User: The target is the head-closure protein from Bradyrhizobium, and the binder is an antibody Fv, numbered sequentially along each chain (H: heavy, L: light).
Target sequence: MAINLDVLLQSPIFDFWAVDCTFVPLKSQPSASSYPGRGILNTYSTDVTALDGSLYSDQRTILDIRESEFAVLPMQNDHVIIPVDCNNVPKGEYQIVDAVSDGGGQTMLTIRKYETVI
Starting template: VH: EVQLVESGGGLVQPGGSLRLSCAASGFTLSDYGMSWVRQAPGKGLEWVSVIQDDGNTDYADSVKGRFTISRHNSKNTLYLQMNSLRAEDTAVYYCARTSFRGFVWGQGTTVTVSS VL: DIVMTQSPSFLSASVGDRVTITCRASQGNPHDLAWYQQKPGKAPKLLIYAGKYLLSGVPSRFSGSGSGTEFTLTISSLQPEDFATYYCQQRQGGYRWTFGQGTKLEIK

This is the structural model for those sequences.
């Protein structure tokens, strides 16, 4: 499915929506320093049926990246630091919990807040 | 609320052994990198050891071969086994959750190595 | 391993002063740098992470900057609660960490 792919691959639209962040390459490059990068942040809600049959809303945070901007792609268990609140995504440290390439030059990173003290 | 509470410090003679404990609450300890950091009286902070979320460990050269970091996941507790203690190991020892926005620290436990 | 050297080691200043503390690293990783404040008998507190970002709840008078191997912590208008010892910290790849030797900031 390429609906968001067409929007994300267009250079002016990506440049407008992408936010700066810091990648911590813990698993992708274990010896390397953290480095600057960017991507498009979105929060999605889906209805989920629990084992008891009840419905609840599941929140997912996605950071869409252009693969050509990375010498080594971020992967599961790398971290990302988002320095400012953006698109209902609070600033903070996040762990990449999934990375799915579209095969066309973009990767969807599912991120979870690397939780702090409440 | 994230909390880290160290215990097990005390007075020990050179060559002796001591085990420090760090009880974690407010998070699952095995999901995070965890470190020990020490501070000798009147001196700066010195990173000592880490256990990563995957269980891999590393040590500062000054303690390698003498100290062992470990954890007990069902007790949500981090340990530092200190053997062959020396006078220079005298310090406050802090337990820390290792975050890349910075460390979250306990309050420390004091180890004194003296004749 | 990375060696972190802070200057000055000791600084005397008055309330209202602007102070700057410098951290020099043998190898600079500006996106791995943190600054901590420590008061006597207390654990260190994080002020700044990734070289320049303030932790939530840290007063805006604190700022961090740096390039190459030289990094600075600036307090724009010193307050009575700011008299403490300050440490820089850098990650050495993976999960290894190094601290500067500290800068003690005292009342003039």
């Amino acid at each position: 499915m390429a609906i968001n792919l067409d929007v994300l691959l267009q250079s002016p639209i990506f440049d407008f929506w992408a936010v700066d962040c810091t990648f911590v390459p813990l698993k992708s490059q274990p010896s390397a320093s953290s480095y600057p990068g960017r991507g498009i942040l979105n929060t999605y809600s889906t209805d989920v049926t629990a084992l008891d049959g009840s419905l609840y809303s599941d929140q997912r945070t996605i950071l869409d990246i252009r693969e050509s901007e990375f010498a080594v792609l971020p992967m599961q268990n790398d971290h990302v630091i988002i320095p400012v609140d953006c698109n209902n995504v609070p600033k903070g440290e996040y762990q990449i919990v999934d990375a799915v390439s579209d095969g066309g030059g973009q990767t969807m990173l599912t991120i979870r807040k690397y939780e702090t003290v409440i | 609320e994230v909390q880290l509470v160290e215990s097990g410090g005390g007075l020990v003679q050179p060559g002796g052994s001591l085990r420090l404990s760090c009880a974690a609450s407010g998070f699952t300890l095995s999901d995070y990198g965890m470190s020990w950091v020490r501070q000798a009286p009147g001196k700066g902070l010195e990173w000592v050891s880490v256990i990563q979320d995957d269980g891999n460990t590393d040590y500062a050269d000054s303690v390698k071969g003498r100290f062992t970091i470990s954890r007990h996941n069902s007790k949500n507790t981090l340990y530092l086994q200190m053997n062959s203690l020396r006078a220079e190991d005298t310090a406050v020892y802090y337990c820390a959750r290792t975050s890349f926005r910075g460390f979250v620290w306990g309050q420390g436990t004091t180890v004194t190595v003296s004749s | 391993d990375i060696v972190m050297t802070q200057s000055p080691s000791f600084l005397s200043a008055s309330v209202g002063d602007r102070v700057t503390i410098t951290c020099r690293a043998s190898q600079g990783n500006p996106h791995d740098l943190a600054w901590y404040q420590q008061k006597p008998g207390k654990a260190p507190k994080l002020l700044i992470y990734a070289g320049k970002y303030l932790l939530s709840g840290v007063p805006s008078r604190f700022s961090g900057s740096g390039s190459g191997t030289e990094f600075t912590l600036t307090i724009s208008s010193l307050q009575p609660e700011d008299f403490a010892t300050y440490y820089c910290q850098q990650r050495q790849g993976g999960y290894r960490w190094t601290f500067g030797q500290g800068t003690k900031l005292e009342i003039k």
Every structure and ranking discussed here is a computed estimate, and any effect on binding would need experiments to confirm it. What happens when H: arginine 97 to glycine is paired with L: tyrosine 53 to glycine?

Model: H:Arg97 lies in CDR-H3 and only grazes target Glu115 and Thr116, while L:Tyr53 in CDR-L2 rests against target Pro83. The double mutant ranks far lower than the template. The model cannot place it reliably, so there are no new contacts to read. Glycine has no side chain, so both contacts are probably lost.

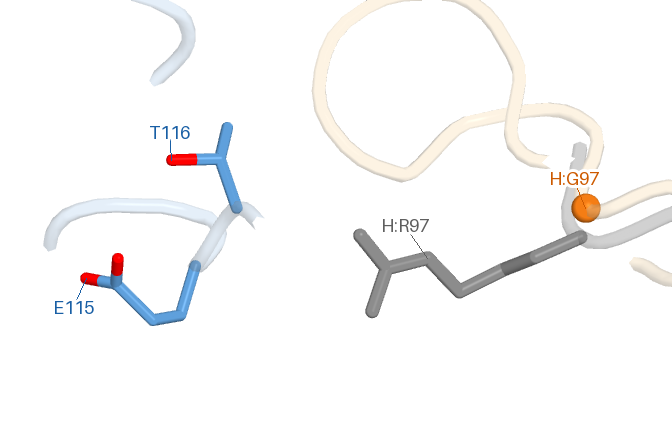
H: arginine 97 to glycine near target Glu115 and Thr116, laid onto the earlier pose, with the old side chain gray, the new one orange and the target blue. In every panel, a dashed line is a polar contact in that particular model; the text goes by what most predictions agree on, which may be fewer bonds.

User: With the template unchanged, what about H: aspartate 31 to asparagine plus H: arginine 101 to lysine?

Model: H:Asp31, in CDR-H1, lightly meets target Tyr114. H:Arg101, in CDR-H3, lies against target Ile81, Gly92 and Glu93, and its backbone hydrogen-bonds to Glu93. This mutant also ranks far lower, again without a trustworthy pose. Lysine keeps the positive charge at 101, so charge alone does not explain the drop, and the two mutations cannot be separated.

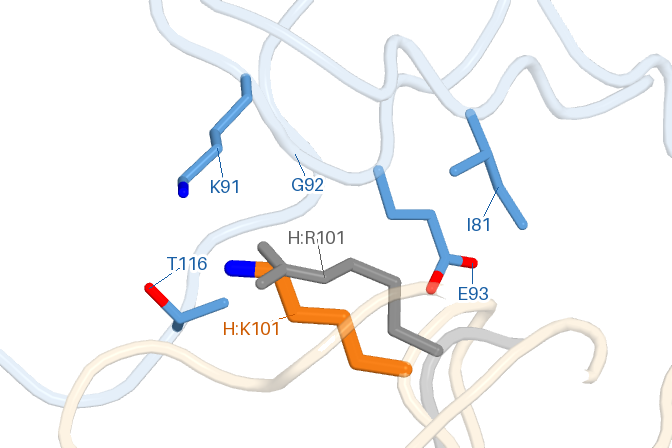
H: arginine 101 to lysine, laid onto the earlier pose beside target Ile81, Gly92 and Glu93.

User: And on the light chain, L: asparagine 29 to glutamine with L: arginine 91 to histidine?

Model: Both residues serve the target's serine-rich loop. L:Asn29 (CDR-L1) touches and hydrogen-bonds to target Ser33; L:Arg91 (CDR-L3) hydrogen-bonds to Ser34 and to the backbone of Ala32. Far lower is the ranking once more, and the complex is not confidently modelled. Shorter histidine may not replace arginine's hydrogen bonds, though glutamine could share the blame.

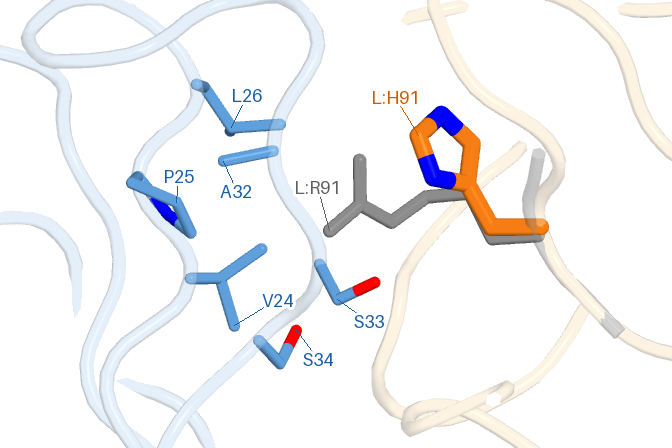
L: arginine 91 to histidine, laid onto the earlier pose near target Ala32, Ser33 and Ser34.

User: Back at H:101, try H: arginine 101 to glutamine, together with L: proline 30 to glutamate.

Model: The contacts of H:Arg101 are those given above; L:Pro30, in CDR-L1, has no lasting contact with the target. This mutant ranks higher, so both mutations enter the template. H:Gln101 keeps target Ile81 and the backbone bond to Glu93, and L:Glu30 still touches nothing. H:Arg97 now leans on target Glu115, while L:Asn29 loses its packing against Ser33. These modest shifts do not clearly explain the gain.

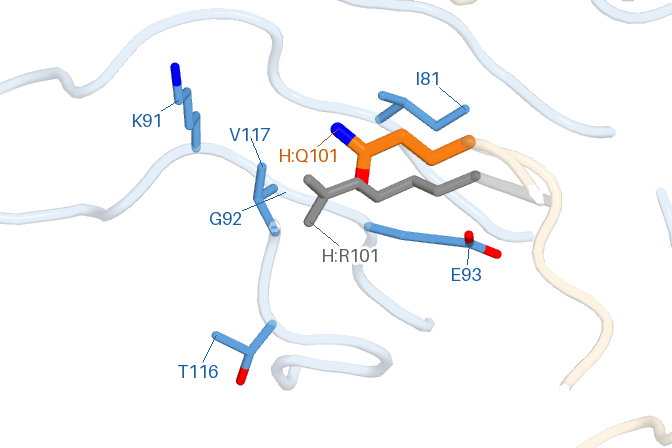
H: arginine 101 to glutamine beside target Ile81, Gly92 and Glu93.

User: On that new template, how does H: arginine 97 to serine with L: arginine 91 to tyrosine do?

Model: H:Arg97 now forms a salt bridge with target Glu115, and L:Arg91 hydrogen-bonds to target Ser34. Replacing both sends the ranking far lower, with no dependable pose. Serine is uncharged and cannot form that salt bridge, which probably hurts; the tyrosine's share is unknown.

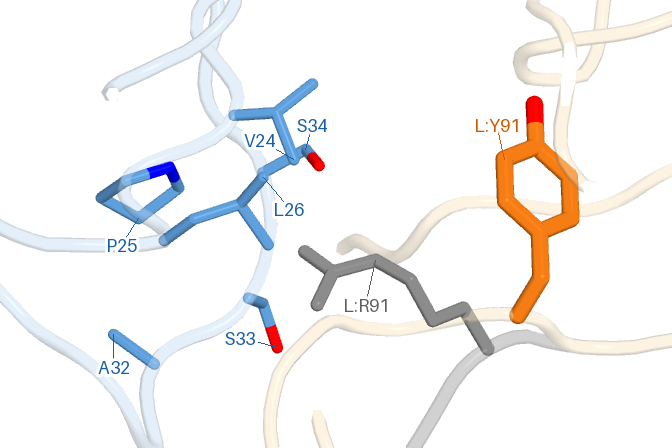
L: arginine 91 to tyrosine, laid onto the earlier pose near target Ala32, Ser33 and Ser34.

User: Next, H: valine 104 to proline and L: leucine 55 to tryptophan.

Model: H:Val104 (CDR-H3) lightly meets target Glu115 and Ile118, and L:Leu55 (CDR-L2) sits against target Val117. The mutant ranks far lower. H:Pro104 has no lasting contact, and L:Trp55 only skims target Lys91. H:Phe100 gains Ile81 but leaves Leu26 and His79, H:Gln101 leaves Ile81, and L:Asn29 picks up a hydrogen bond to the backbone of Ser34. Bulky tryptophan probably fits poorly where leucine sat, but proline may contribute too.

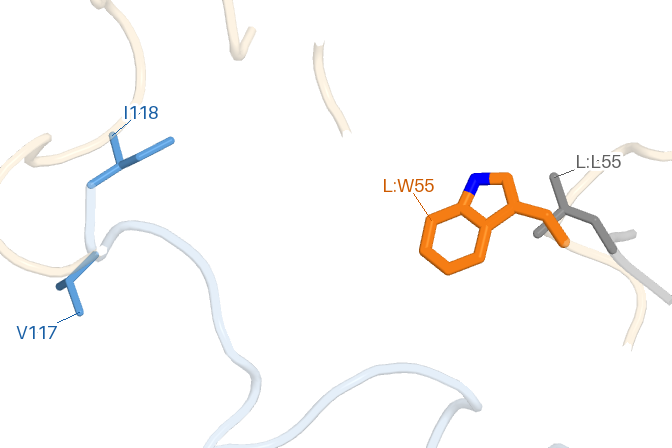
L: leucine 55 to tryptophan near target Val117 and Ile118.

User: What of H: aspartate 31 to threonine with H: phenylalanine 100 to tyrosine?

Model: H:Asp31 still just brushes target Tyr114. H:Phe100, in CDR-H3, packs among target Val24, Leu26, His79 and Glu93, with a backbone hydrogen bond to Glu93. The mutant ranks lower, though not drastically. H:Tyr100 keeps Val24, Leu26 and the backbone bond but gives up its packing on His79 and Glu93; H:Thr31 touches Tyr114 as lightly as before. H:Gln101 gains contact with Gly92 and a hydrogen bond to the backbone of Glu93, which does not rescue the ranking. Tyrosine's added polar group may suit this largely greasy spot less well.

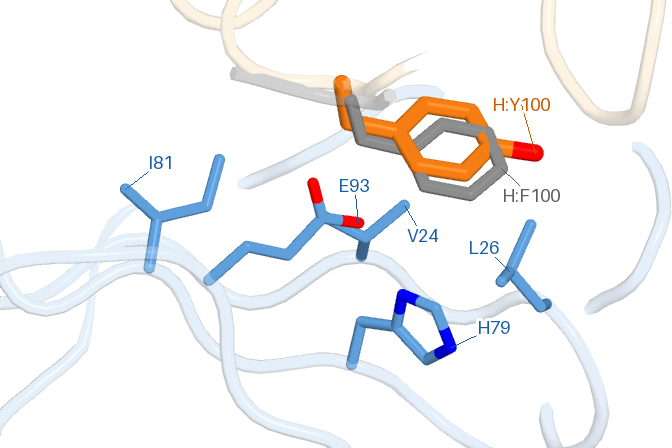
H: phenylalanine 100 to tyrosine among target Val24, Leu26, His79 and Glu93.

User: Now CDR-H1: H: tyrosine 32 to arginine and H: glycine 33 to alanine.

Model: H:Tyr32 packs on target Tyr114 and hydrogen-bonds to its backbone; H:Gly33 hydrogen-bonds to Tyr114 through its own backbone. The mutant ranks higher, and both mutations are carried forward. H:Arg32 keeps both of tyrosine's contacts, while H:Ala33 merely grazes Tyr114. Some contacts thin out: H:Arg97 and H:Ser99 with Glu115, H:Gln101 with Ile81. The contacts alone do not account for the gain, but a positive charge near acidic Glu115 may help.

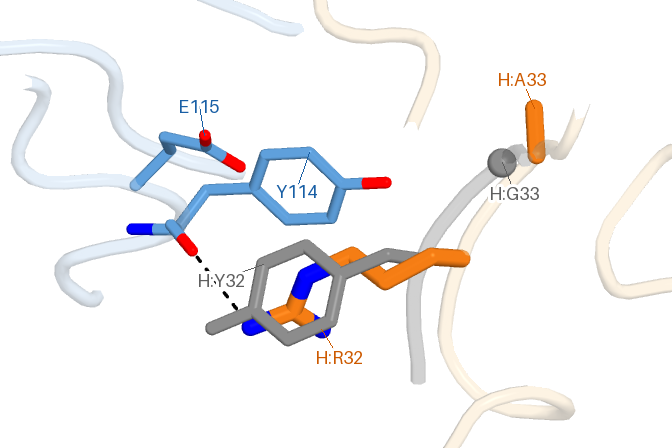
H: tyrosine 32 to arginine and H: glycine 33 to alanine beside target Tyr114 and Glu115.

User: With those in place, consider H: serine 99 to glutamate plus L: aspartate 32 to asparagine.

Model: H:Ser99 (CDR-H3) touches target Glu115. L:Asp32 (CDR-L1) packs on target Ser34 and hydrogen-bonds to both its side chain and its backbone. The ranking falls far lower, and the pose is too uncertain to interpret. Glutamate facing Glu115 would set two negative charges against each other, a likely penalty, while asparagine's effect stays unresolved.

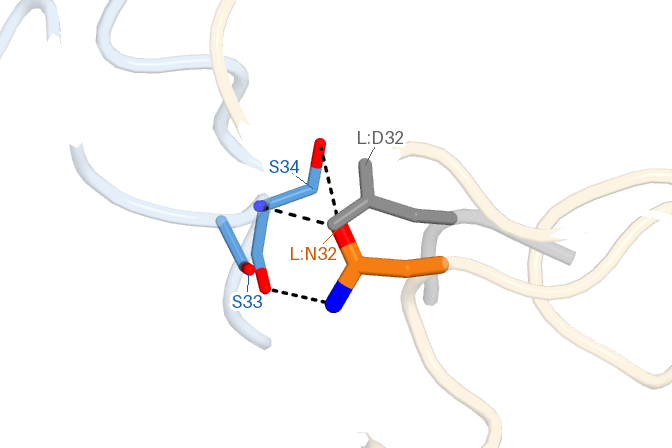
L: aspartate 32 to asparagine near target Ser33 and Ser34.

User: Then H: glutamine 101 to isoleucine with L: histidine 31 to phenylalanine?

Model: H:Gln101 holds only its backbone hydrogen bond to target Glu93, and L:His31 (CDR-L1) lies on target Ser34, Tyr35 and Pro36. Together the mutations rank higher and join the template. H:Ile101 now packs on Ile81, Gly92, Glu93 and Ile118, while L:Phe31 keeps histidine's three contacts. L:Tyr49 also reaches Ile118, and L:Ser56 hydrogen-bonds to that residue's backbone. Greasy isoleucine probably suits the two target isoleucines, though phenylalanine may share the credit.

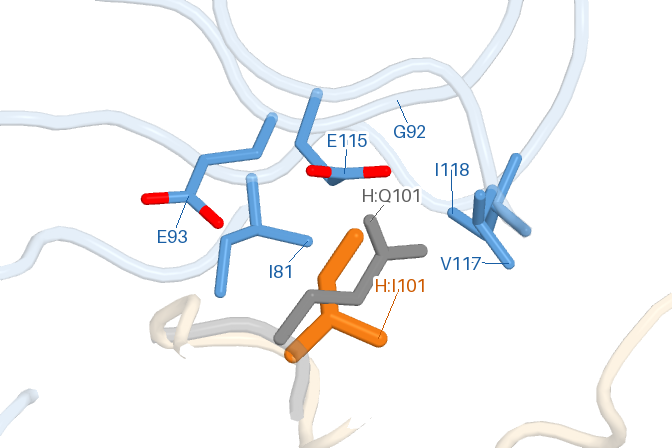
H: glutamine 101 to isoleucine among target Ile81, Gly92, Glu93 and Ile118.

User: Does H: isoleucine 101 to proline, with H: valine 104 to alanine, change that?

Model: H:Ile101 has the four contacts just described, and H:Val104 packs on target Val117. This mutant ranks far lower. H:Pro101 retains only Glu93, and H:Ala104 has no lasting contact. H:Asp31 gains a backbone hydrogen bond to Tyr114, but H:Ser99 leaves Glu115 and L:Ser56 loses its bond to the backbone of Ile118. The likely cost is lost greasy contact.

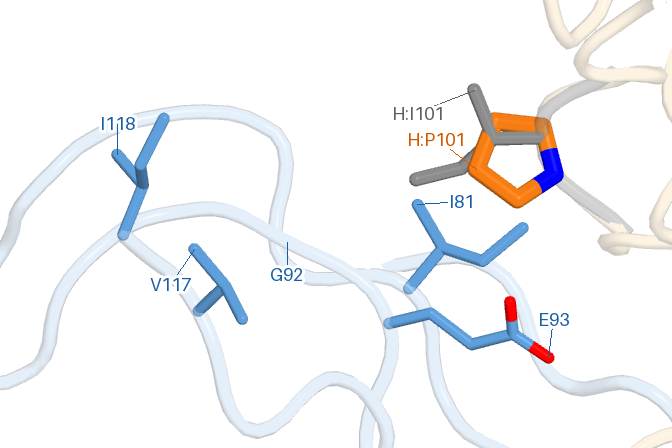
H: isoleucine 101 to proline near target Ile81, Gly92, Glu93 and Ile118.

User: What if L: asparagine 29 becomes proline while L: arginine 91 becomes tyrosine?

Model: In the template, L:Asn29 hydrogen-bonds to target Ser33 and L:Arg91 to target Ser34. The pair ranks far lower, and no pose can be trusted. Proline's side chain cannot hydrogen-bond, so the link to Ser33 is probably lost, but tyrosine at 91 clouds the verdict.

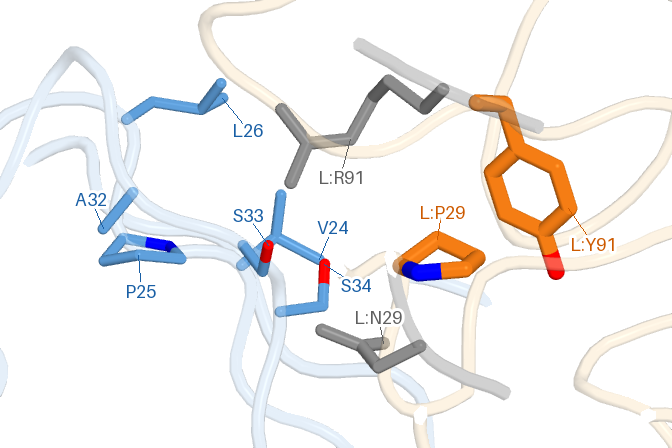
L: asparagine 29 to proline and L: arginine 91 to tyrosine, laid onto the earlier pose near target Ser33 and Ser34.

User: And H: isoleucine 101 to asparagine with L: arginine 91 to threonine?

Model: At stake are isoleucine's packing on target Ile81, Gly92, Glu93 and Ile118, and arginine's hydrogen bond to Ser34. The mutant ranks far lower, with its placement unresolved. Polar asparagine is probably a poor match for the isoleucines, and small threonine may not reach Ser34; either could be responsible.

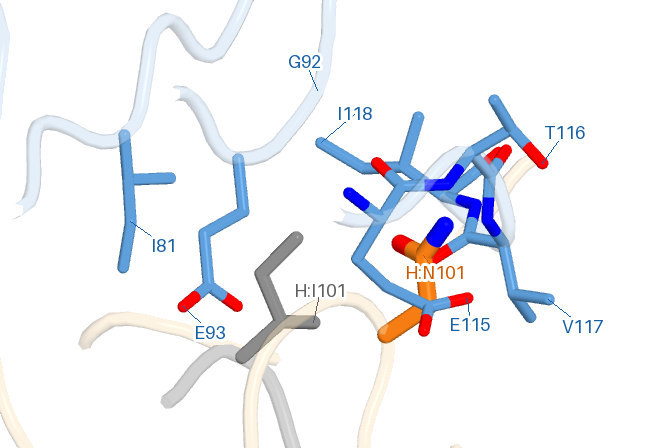
H: isoleucine 101 to asparagine, laid onto the earlier pose near target Ile81, Gly92, Glu93 and Ile118.

User: How about H: aspartate 31 to glutamate and H: isoleucine 101 to threonine?

Model: H:Asp31 lightly touches target Tyr114, and H:Ile101 has its usual four contacts. This one ranks level with the template, which stays as it is. H:Glu31 makes the same light touch; H:Thr101 keeps Ile81 and adds a backbone hydrogen bond to Glu93, but loses the rest. That bond may offset the lost packing.

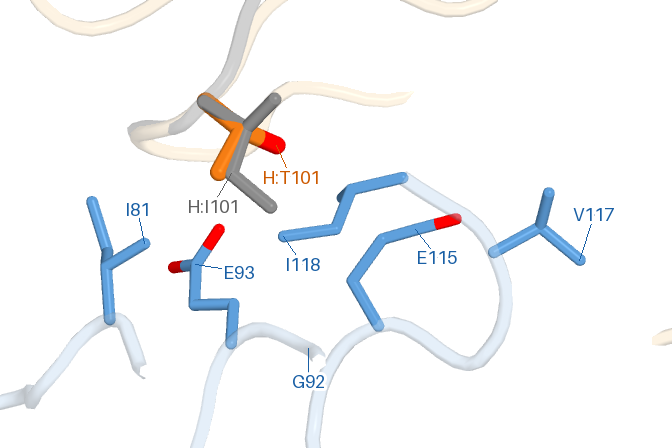
H: isoleucine 101 to threonine beside target Ile81, Gly92, Glu93 and Ile118.

User: Try H: arginine 32 to phenylalanine with H: isoleucine 101 to lysine.

Model: H:Arg32 now forms a salt bridge with target Glu115, besides packing on Tyr114 and hydrogen-bonding to its backbone; H:Ile101 is as before. The mutant ranks lower. H:Phe32 packs on Tyr114 and Glu115, and H:Lys101 takes up a salt bridge with Glu115 plus a backbone bond to Glu93. H:Ala33 gains a backbone bond to Tyr114, but H:Ser99 leaves Glu115, and L:Tyr49 and L:Ser56 lose contacts with Ile118. Moving the positive charge to 101 probably sacrifices greasy packing there.

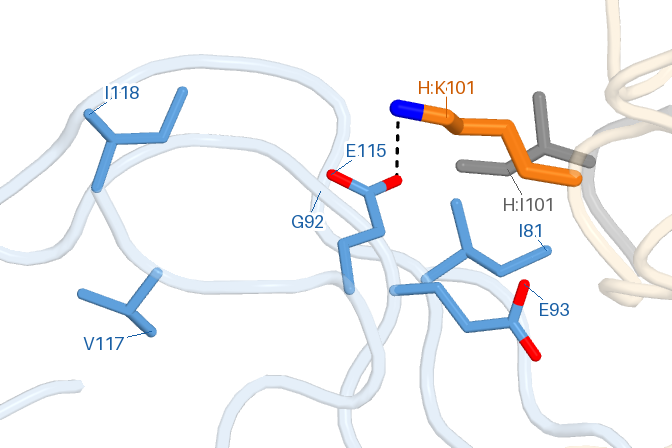
H: isoleucine 101 to lysine near target Ile81, Glu93, Glu115 and Ile118.

User: Finally, H: phenylalanine 100 to leucine and L: serine 56 to glycine?

Model: H:Phe100 has the packing and backbone bond described earlier. L:Ser56 (CDR-L2) hydrogen-bonds to target Lys91 and, through both side chain and backbone, to Ile118. The mutant ranks lower. H:Leu100 keeps Val24, Glu93 and the backbone bond and gains Ile81, but misses Leu26 and His79; L:Gly56 only skims Val117 and Ile118. H:Ile101 shifts from Ile118 to Glu115 and Thr116, L:Tyr49 and L:Leu55 also leave Ile118, and H:Ala33 gains a backbone bond to Tyr114. Glycine cannot supply serine's side-chain bonds, and leucine lacks the aromatic ring; either may matter.

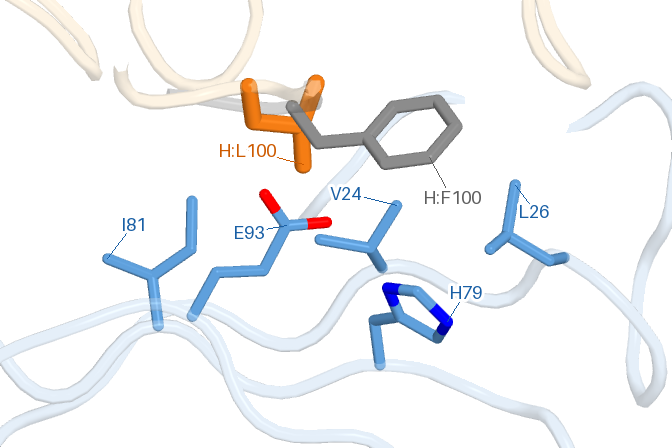
H: phenylalanine 100 to leucine among target Val24, Leu26, His79, Ile81 and Glu93.

User: So which design stands at the end, and what does this target want?

Model: The best is the template with H:Arg32, H:Ala33, H:Ile101, L:Glu30 and L:Phe31, which ranks far higher than the start.
Final design: VH: EVQLVESGGGLVQPGGSLRLSCAASGFTLSDRAMSWVRQAPGKGLEWVSVIQDDGNTDYADSVKGRFTISRHNSKNTLYLQMNSLRAEDTAVYYCARTSFIGFVWGQGTTVTVSS VL: DIVMTQSPSFLSASVGDRVTITCRASQGNEFDLAWYQQKPGKAPKLLIYAGKYLLSGVPSRFSGSGSGTEFTLTISSLQPEDFATYYCQQRQGGYRWTFGQGTKLEIK

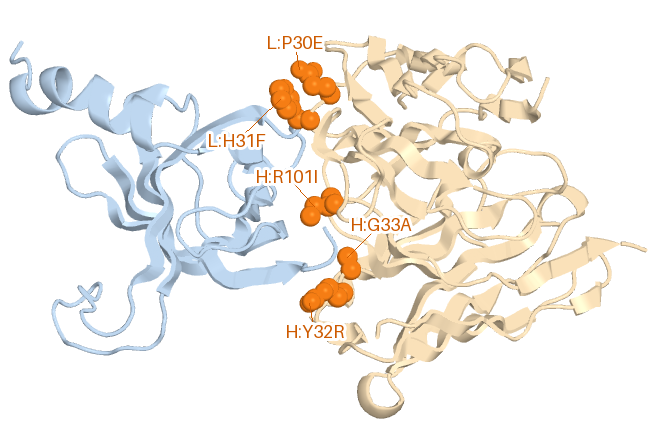
The whole final complex, target pale blue and binder pale orange, with side chains that differ from the start as orange spheres.

The predictions favor a greasy center with polar and charged contacts around it. At H:100, phenylalanine outranks tyrosine and leucine, each tested with a partner. At H:101, isoleucine suits target Ile81 and Ile118, and threonine may serve equally; proline, asparagine and lysine appear in lower-ranking pairs. H:Val104 and L:Leu55 are best left as modest greasy residues.

Around acidic Glu115, positive H:Arg32 and H:Arg97 look favorable, and a glutamate at H:99 looks risky. For the serine loop, keep L:Asn29, L:Asp32 and L:Arg91 as hydrogen-bonding side chains; every replacement tried ranks far lower, always in company. L:Ser56 likewise seems worth keeping for Lys91 and Ile118. L:Phe31 and L:Glu30 arrived alongside changes at H:101, so their own value remains open.